# Exploring changes to a nanobody against a hemin receptor

The starting design was a 120-residue nanobody (VHH) set against a largely helical surface of a hemin receptor from Azospirillaceae. All structures and effects on binding described here were computed, not measured.

Target sequence, possibly one domain of the receptor: MMSPKNIEMVTVSFGRLALSKAKVADDFYNRLFEIDPSLRKLFKSDMKAQGEKLMMTMSIAVSNLKNPNAIRNTVVNLGKRHVTYGVTKKDYQTVAQALLFAIEKNLGDAFTPEIKTAWVEMYTVVAGMMQEAA

Starting nanobody: QVQLVESGGGVVQPGRSLRLSCAASGFTSGFYRMGWYRQAPGKQRELVASIYSIADYTNYADSVKGRFTISRDNSKNTMYLQMNSLKPEDTAVYYCAKTRSGYSLDDFYWGQGTQVTVSS

Co-folded model of the target and the binder:
């Protein structure tokens, strides 16, 4: 469970990111495919729809950081789908890099080391739950 | 079961270096955070440095930035803390810690601690 301070930092900074969610999603996917072009095959549908799903999933995760067990079944089921698609531990690392890049780009000077640490903790929690499904 | 064993502590003069090791066994796979904490007499245990398995992200307390470096060697299941330019205020028992699961960042396995003393 994340500290109350880090939960607050993620929650507040996500509120800023949600004001430009289409751009955040675009920055994430562009960076993701720049790092590993082979991942594009995992995203066969409309990228606008994928971006909306990403931001909705992030919203749900952020809203439940005080009680992550409340979304455990949802996150575990997402992890099971990732295993079905062949998602690996290396792919979770690539996702983390792309996500942090998109957050930094869209927060600018507000992306402090403390904010970065809080987001790394949040992603570690969520990815950890997804990996438990594997 | 997870076990953490620290080594490398000792008595050194100010300005010198020490390298702490944390040998870990019983690890399950997954994402986790490891770190070094320290506790001086009469004070609360405080975070010194952490390393996250995801993104290989590291973080440091302000008092040690630029002097200490945390690292890990996954082939040896060992975490290190390189402590350069040691000061008397670095004197403490240093503890290795690892999260018990990837989705719990405040529940730790702890090592037994290793004493670091910086004095003339």
């Amino acid at each position: 469970m994340m500290s109350p301070k880090n939960i607050e930092m993620v929650t507040v900074s996500f509120g800023r990111l949600a004001l430009s969610k289409a751009k955040v999603a675009d920055d994430f996917y562009n960076r993701l495919f720049e790092i590993d072009p082979s991942l594009r095959k995992l995203f066969k549908s409309d990228m606008k729809a994928q971006g909306e799903k990403l931001m909705m999933t992030m919203s749900i995760a952020v809203s439940n950081l005080k009680n992550p067990n409340a979304i455990r079944n949802t996150v575990v089921n997402l992890g099971k789908r990732h295993v079905t698609y062949g998602v690996t531990k290396k792919d979770y690392q690539t996702v983390a890099q792309a996500l942090l890049f998109a957050i930094e780009k869209n927060l600018g000077d507000a992306f402090t080391p403390e904010i970065k640490t809080a987001w790394v903790e949040m992603y570690t929690v969520v990815a950890g739950m997804m990996q438990e499904a594997a | 079961q997870v076990q953490l064993v620290e080594s490398g502590g000792g008595v050194v003069q100010p300005g010198r270096s020490l390298r702490l090791s944390c040998a870990a066994s019983g690890f399950t796979s997954g994402f986790y955070r490891m770190g070094w904490y320290r506790q001086a007499p009469g004070k609360q245990r405080e975070l010194v440095a952490s390393i996250y398995s995801i993104a290989d992200y590291t973080n440091y307390a302000d008092s040690v930035k630029g002097r200490f470096t945390i690292s890990r060697d996954n082939s040896k299941n060992t975490m290190y803390l390189q402590m350069n330019s040691l000061k008397p205020e670095d004197t403490a028992v240093y503890y290795c810690a690892k999260t018990r699961s990837g989705y719990s960042l405040d529940d730790f396995y702890w090592g037994q601690g290793t004493q670091v003393t910086v004095s003339s």

Numbering runs sequentially along each chain, not by an antibody scheme. In CDR1, Phe31 lay against target Lys89, Tyr92, Ala127 and Gln131, and Arg33 formed a salt bridge with target Glu121. CDR2 hydrogen-bonded to target Gln93 through its backbone and pressed Tyr52, Ile54 and Tyr57 onto the helices. In CDR3, Tyr103 and Leu105 both covered target Val125.

## 1. Y52K/I54N/G102Y

With Y52K/I54N/G102Y, predicted affinity decreased sharply, and the start remained the working design. Binder Tyr52 had covered target Val120 and Glu121, while binder Ile54 met target Gln93, Ala96 and Tyr123. The candidate could not be placed reliably. Polar replacements may suit this partly hydrophobic surface poorly, though the added bulk in CDR3 could also have mattered.

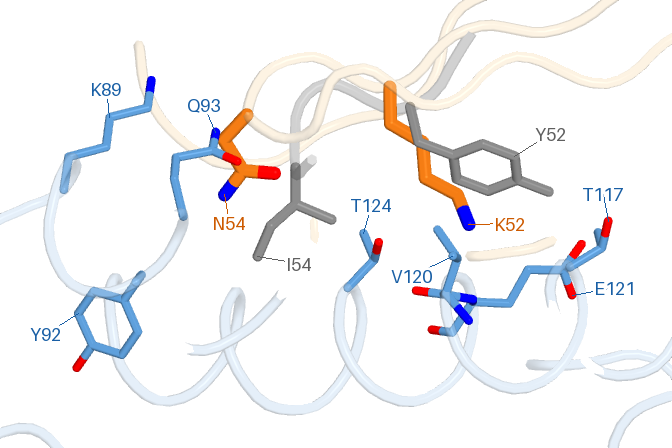
I54N and Y52K are laid onto the earlier pose near target Gln93, Val120 and Glu121, with old side chains gray, new ones orange and target residues blue. The close-ups each come from a single predicted structure, whose polar contacts are dashed; the text follows the consensus of the predictions, so the two can differ.

## 2. Y32A

Y32A was expected to make a much stronger binder and entered the working design. Tyrosine and alanine alike only grazed target Thr124, so the benefit was probably indirect. Binder Tyr103 gained contact with target Gly128, and binder Leu105 with target Met2, while binder Phe31 left target Tyr92, Ala127 and Gln131. Removing the ring may have let the loops settle differently.

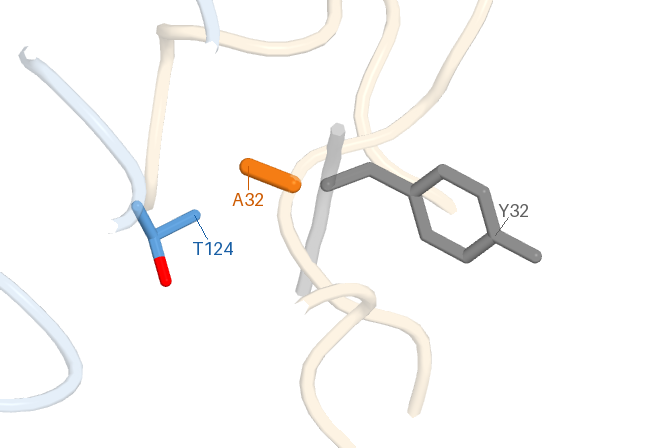
Y32A is shown beside target Thr124.

## 3. S53G/N59F/G102E

S53G/N59F/G102E ranked far worse than the working design. Binder Gly53 kept the backbone hydrogen bond to target Gln93, binder Phe59 stayed peripheral, and binder Glu102 came against target Gly128. No lost contact explained the result, although crowding a carboxylate against a helix could be costly.

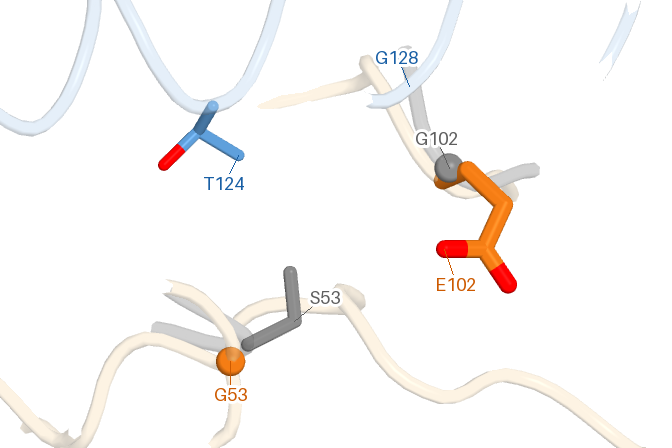
G102E and S53G appear with target Thr124 and Gly128.

## 4. A32Y/S53D/T99A

A32Y/S53D/T99A greatly reduced predicted binding. Binder Asp53 gained a salt bridge with target Lys89, but binder Ala55 lost its backbone hydrogen bond to target Gln93. Binder position 99 had no lasting contact either way. Reversing the helpful Y32A was a plausible cause, though it was not isolated here.

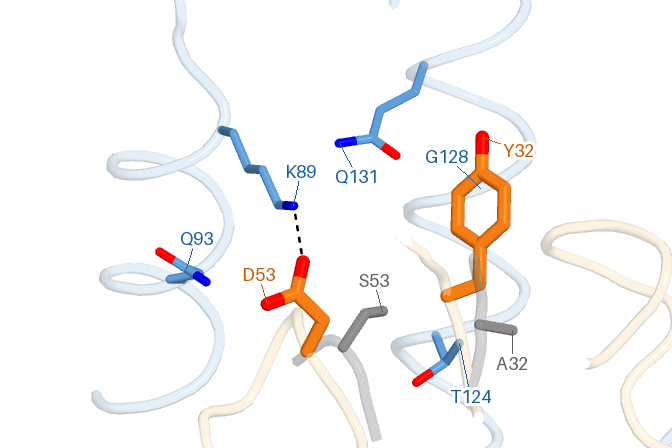
S53D and A32Y are drawn with target Lys89, Gln93 and Thr124.

## 5. R33M

R33M alone was predicted to be very harmful. Binder Arg33 by now only brushed target Glu121, yet methionine left the nanobody without a dependable pose. In this arrangement, a positive charge near the glutamate may still have helped to orient it.

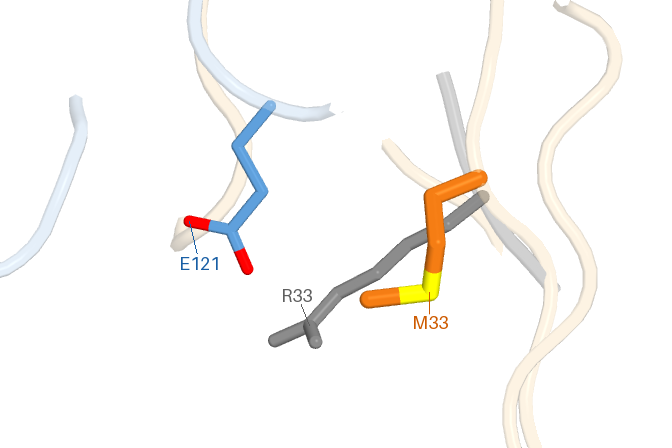
R33M is shown near target Glu121.

## 6. A32Y/D56N/L105G

The A32Y/D56N/L105G candidate was expected to be a much weaker binder. Binder Leu105 had rested on target Met2, Glu121 and Val125, whereas binder Asp56 had no stable contact. No trustworthy pose emerged, leaving both the missing leucine and the restored tyrosine as suspects.

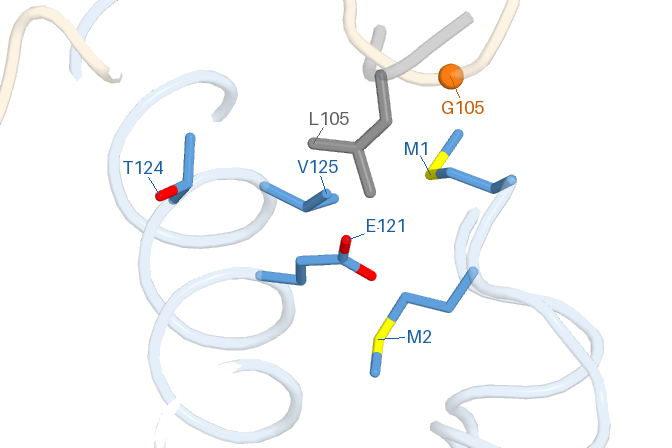
L105G is overlaid on the earlier pose beside target Met2, Glu121 and Val125.

## 7. L105G

Predicted affinity decreased steeply with L105G by itself. Glycine gave up the leucine's packing against target Met2, Glu121 and Val125 and merely skimmed Met1. Binder Phe31 picked up contacts elsewhere, but these apparently could not replace the lost hydrophobic surface.

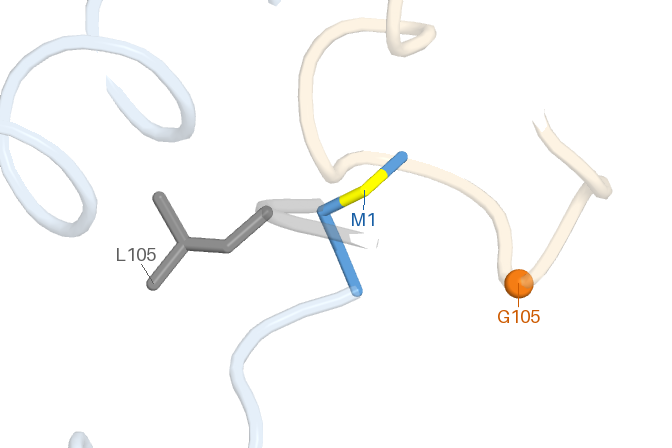
L105G appears near target Met1, with the old binder laid onto the new pose.

## 8. S53D/A55L/L105G

S53D/A55L/L105G improved predicted binding, and all three changes were carried forward. Where binder Ala55 had offered a backbone hydrogen bond, Leu55 reached target Ala96, Gln97 and Leu100, a largely nonpolar patch suited to leucine. Binder Asp53 kept the backbone bond to target Gln93.

The pose shifted, bringing binder Phe31 onto target Lys89, Tyr92 and Ala127 and lifting binder Tyr103 off target Val125, Gly128 and Met129. This may explain why the previously harmful L105G was tolerated, but no single change could be credited.

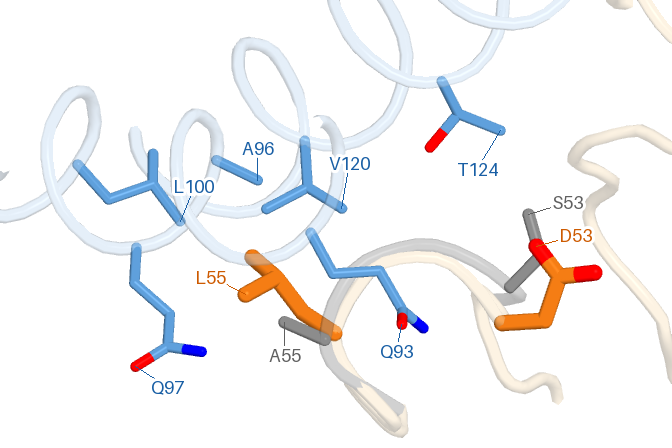
A55L and S53D are shown with target Gln93, Ala96, Gln97 and Leu100.

## 9. I54D/G102L/Y103Q

I54D/G102L/Y103Q ranked far worse and gave no reliable pose. Binder Ile54 had nestled among target Gln93, Ala96, Tyr123 and Thr124, where an aspartate would probably pay heavily for shedding water. The other changes could have disturbed the hold on target Arg72, which binder Gly102 had hydrogen-bonded through its backbone and binder Tyr103 had leaned on.

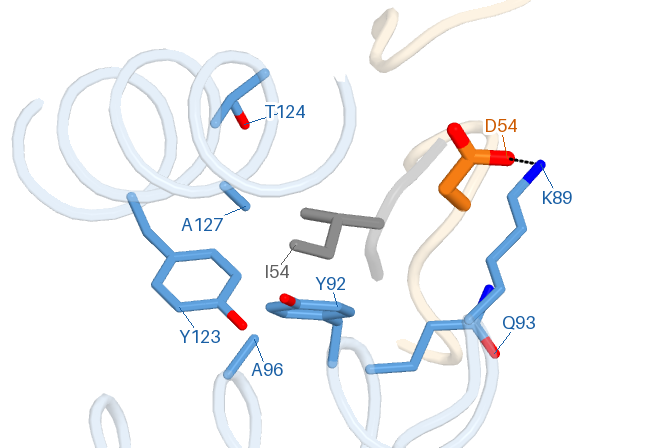
I54D is drawn among target Gln93, Ala96, Tyr123 and Thr124.

## 10. G30S/R33A/L55V

Predicted binding was strongly reduced by G30S/R33A/L55V. The backbone hydrogen bond from binder Gly30 to target Lys89 disappeared, as did the salt bridge that binder Arg33 had regained with target Glu121. Binder Val55 still found target Ala96 and Leu100 and added Val120, so the polar losses offered one possible explanation.

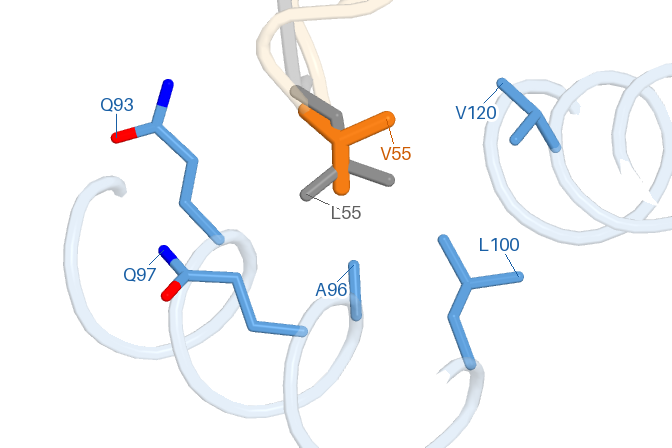
L55V appears beside target Ala96, Gln97, Leu100 and Val120.

## 11. R33M/D107P/F108D

With R33M/D107P/F108D, predicted affinity increased, and the candidate became the working design. The salt bridge to target Glu121 was lost and none of the new residues touched the target consistently, though binder Ser104 gained packing against target Met1. These contacts explained little. Since R33M alone had been harmful earlier, its effect probably depended on the shifted pose or the accompanying CDR3 changes.

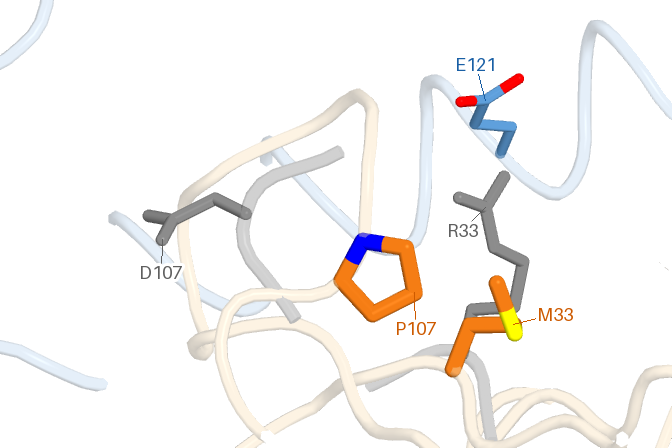
R33M and D107P are shown with target Glu121.

## 12. F31V/L55A/G102A

F31V/L55A/G102A was predicted to be highly harmful, and its placement was uncertain. Binder Phe31 had spanned target Lys89, Tyr92, Ala127, Gly128 and Gln131, and binder Leu55 had covered target Gln93, Ala96 and Gln97. Smaller side chains would probably underfill both patches. Alanine at binder position 102 might also restrict the backbone that bonded to target Arg72.

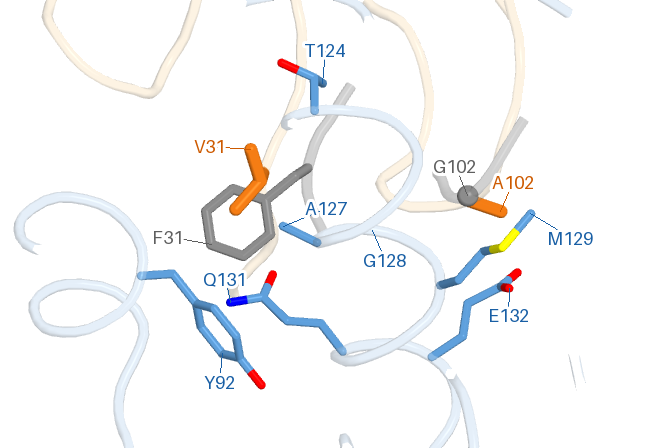
F31V and G102A are drawn near target Tyr92, Ala127, Gly128 and Gln131.

## 13. Y57W/Y103D/G105V

A much weaker binder was expected from Y57W/Y103D/G105V. Binder Trp57 preserved the tyrosine's contacts with target Lys116, Thr117 and Val120, which pointed toward CDR3 as the problem. There, position 103 traded target Arg72 for Met1, binder Val105 met target Met2 and Ser3, and binder Ser104 lost hydrogen bonds to the target's N-terminal backbone.

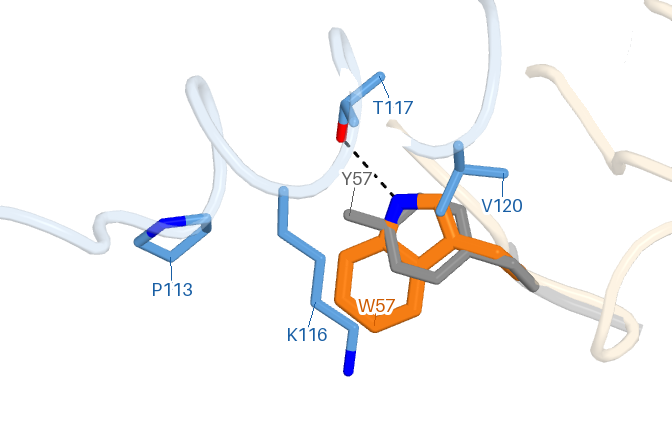
Y57W is shown against target Pro113, Lys116, Thr117 and Val120.

## 14. M33R/L55A/T99D

M33R/L55A/T99D decreased predicted affinity considerably. Binder Arg33 returned without its salt bridge, and binder Asp99 found no steady partner. Binder Ala55 touched target Val120 in place of Gln93, Ala96 and Gln97. This was consistent with a need for leucine's reach, without proving it.

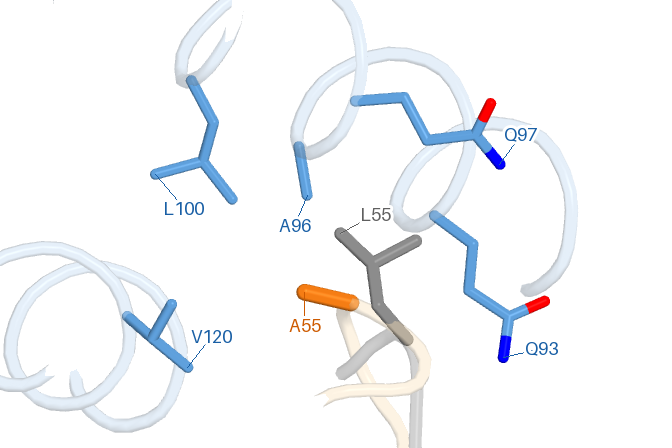
L55A appears with target Gln93, Ala96, Gln97 and Val120.

## 15. A32Y/M33W/G105F

The A32Y/M33W/G105F candidate ranked much worse. Binder Phe105 added packing on target Met2, Ser3 and Pro4, but the new CDR1 rings made little or no contact. Binder Asp53 and Leu55 lost their backbone hydrogen bonds to target Gln93, while binder Ile54 gained one. The extra bulk may have disturbed the seating of CDR2.

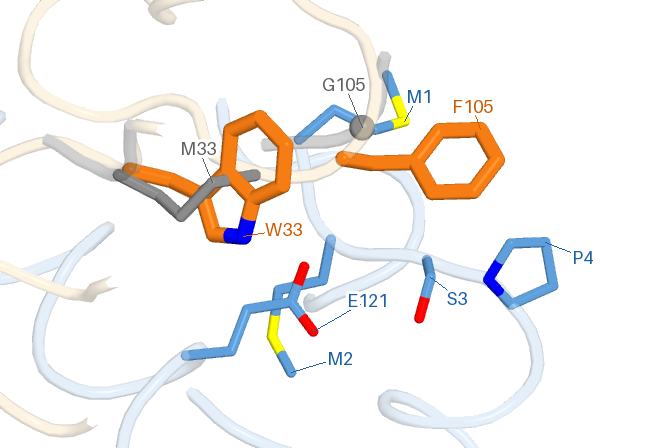
G105F and M33W are drawn with target Met1, Met2, Ser3, Pro4 and Glu121.

## 16. Y57R

Y57R left predicted binding essentially unchanged and was not adopted. Arginine retained the packing against target Lys116 and Val120 and the hydrogen bond to Thr117. It also bonded to the backbone of target Pro113, a gain perhaps offset by placing its positive charge near target Lys116.

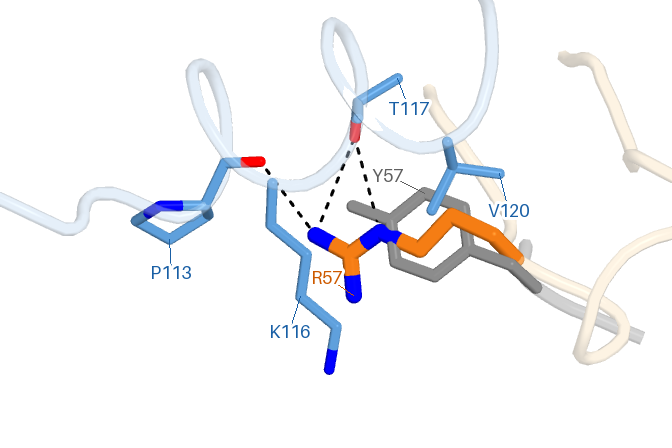
Y57R is shown beside target Pro113, Lys116, Thr117 and Val120.

## 17. Y52R/S101H/Y103W

Y52R/S101H/Y103W sharply reduced predicted binding. Binder Arg52 formed a salt bridge with target Glu121, binder His101 hydrogen-bonded to target Glu132, and binder Trp103 spread over a patch including target Val125 and Met129. However, the tyrosines' packing on target Val120, Thr124 and Arg72 vanished, and binder Ser104 lost contacts with target Met1 and Met2. The new interactions were apparently worth less than those they displaced.

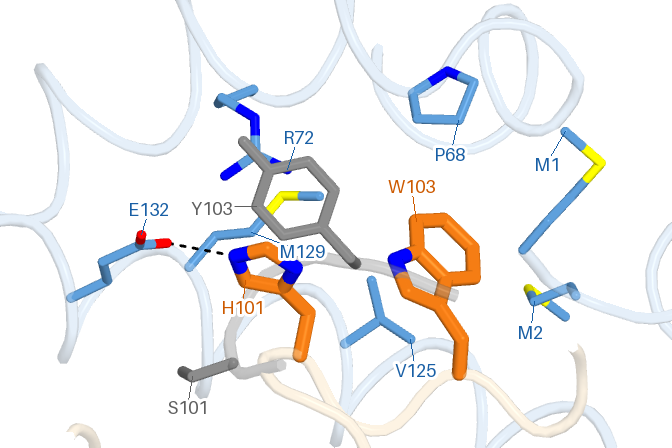
Y103W and S101H appear near target Pro68, Arg72, Val125, Met129 and Glu132, with the old binder laid onto the new pose.

## The final design and what the predictions favor

Candidate 11 was the best overall and ranked far better than the start. It carried Y32A/R33M/S53D/A55L/L105G/D107P/F108D, and its interface was modelled with confidence.

Final nanobody: QVQLVESGGGVVQPGRSLRLSCAASGFTSGFAMMGWYRQAPGKQRELVASIYDILDYTNYADSVKGRFTISRDNSKNTMYLQMNSLKPEDTAVYYCAKTRSGYSGDPDYWGQGTQVTVSS

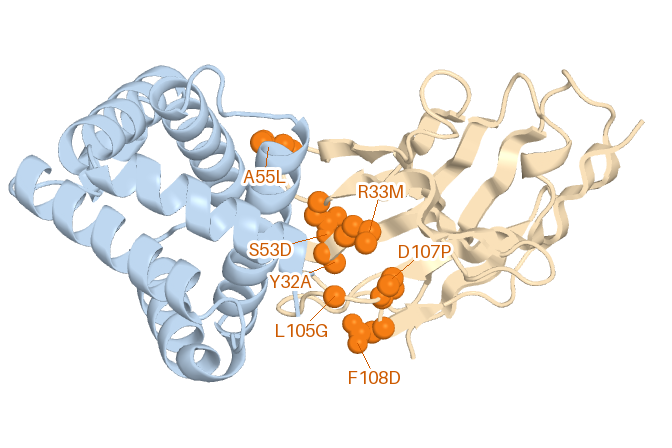
The final complex shows the target in pale blue and the binder in pale orange, with side chains that differ from the start as orange spheres.

The predictions favored aromatic and aliphatic side chains across the target's helices. Binder Phe31 covered the patch around target Tyr92 and Ala127, binder Tyr52 and Ile54 lay between target Val120 and Thr124, and binder Leu55 reached target Ala96 and Gln97. Binder position 57 accepted tyrosine or arginine, each able to pack and to hydrogen-bond with target Thr117.

Backbone hydrogen bonds completed the interface, linking binder Gly30 to target Lys89, CDR2 to target Gln93, and CDR3 to target Arg72 and Met1. The favored CDR3 had small residues at 102, 104 and 105, with Tyr103 resting on target Arg72.

The clearest single preference was alanine over tyrosine at binder position 32. The predictions also argued against shrinking binder Phe31 or Leu55, putting a positive charge at 52, making 54 polar, or replacing Gly102 or Tyr103, though that evidence came from combined changes. Removing binder Arg33 or Leu105 alone was disfavored, and each was given up successfully only alongside other changes.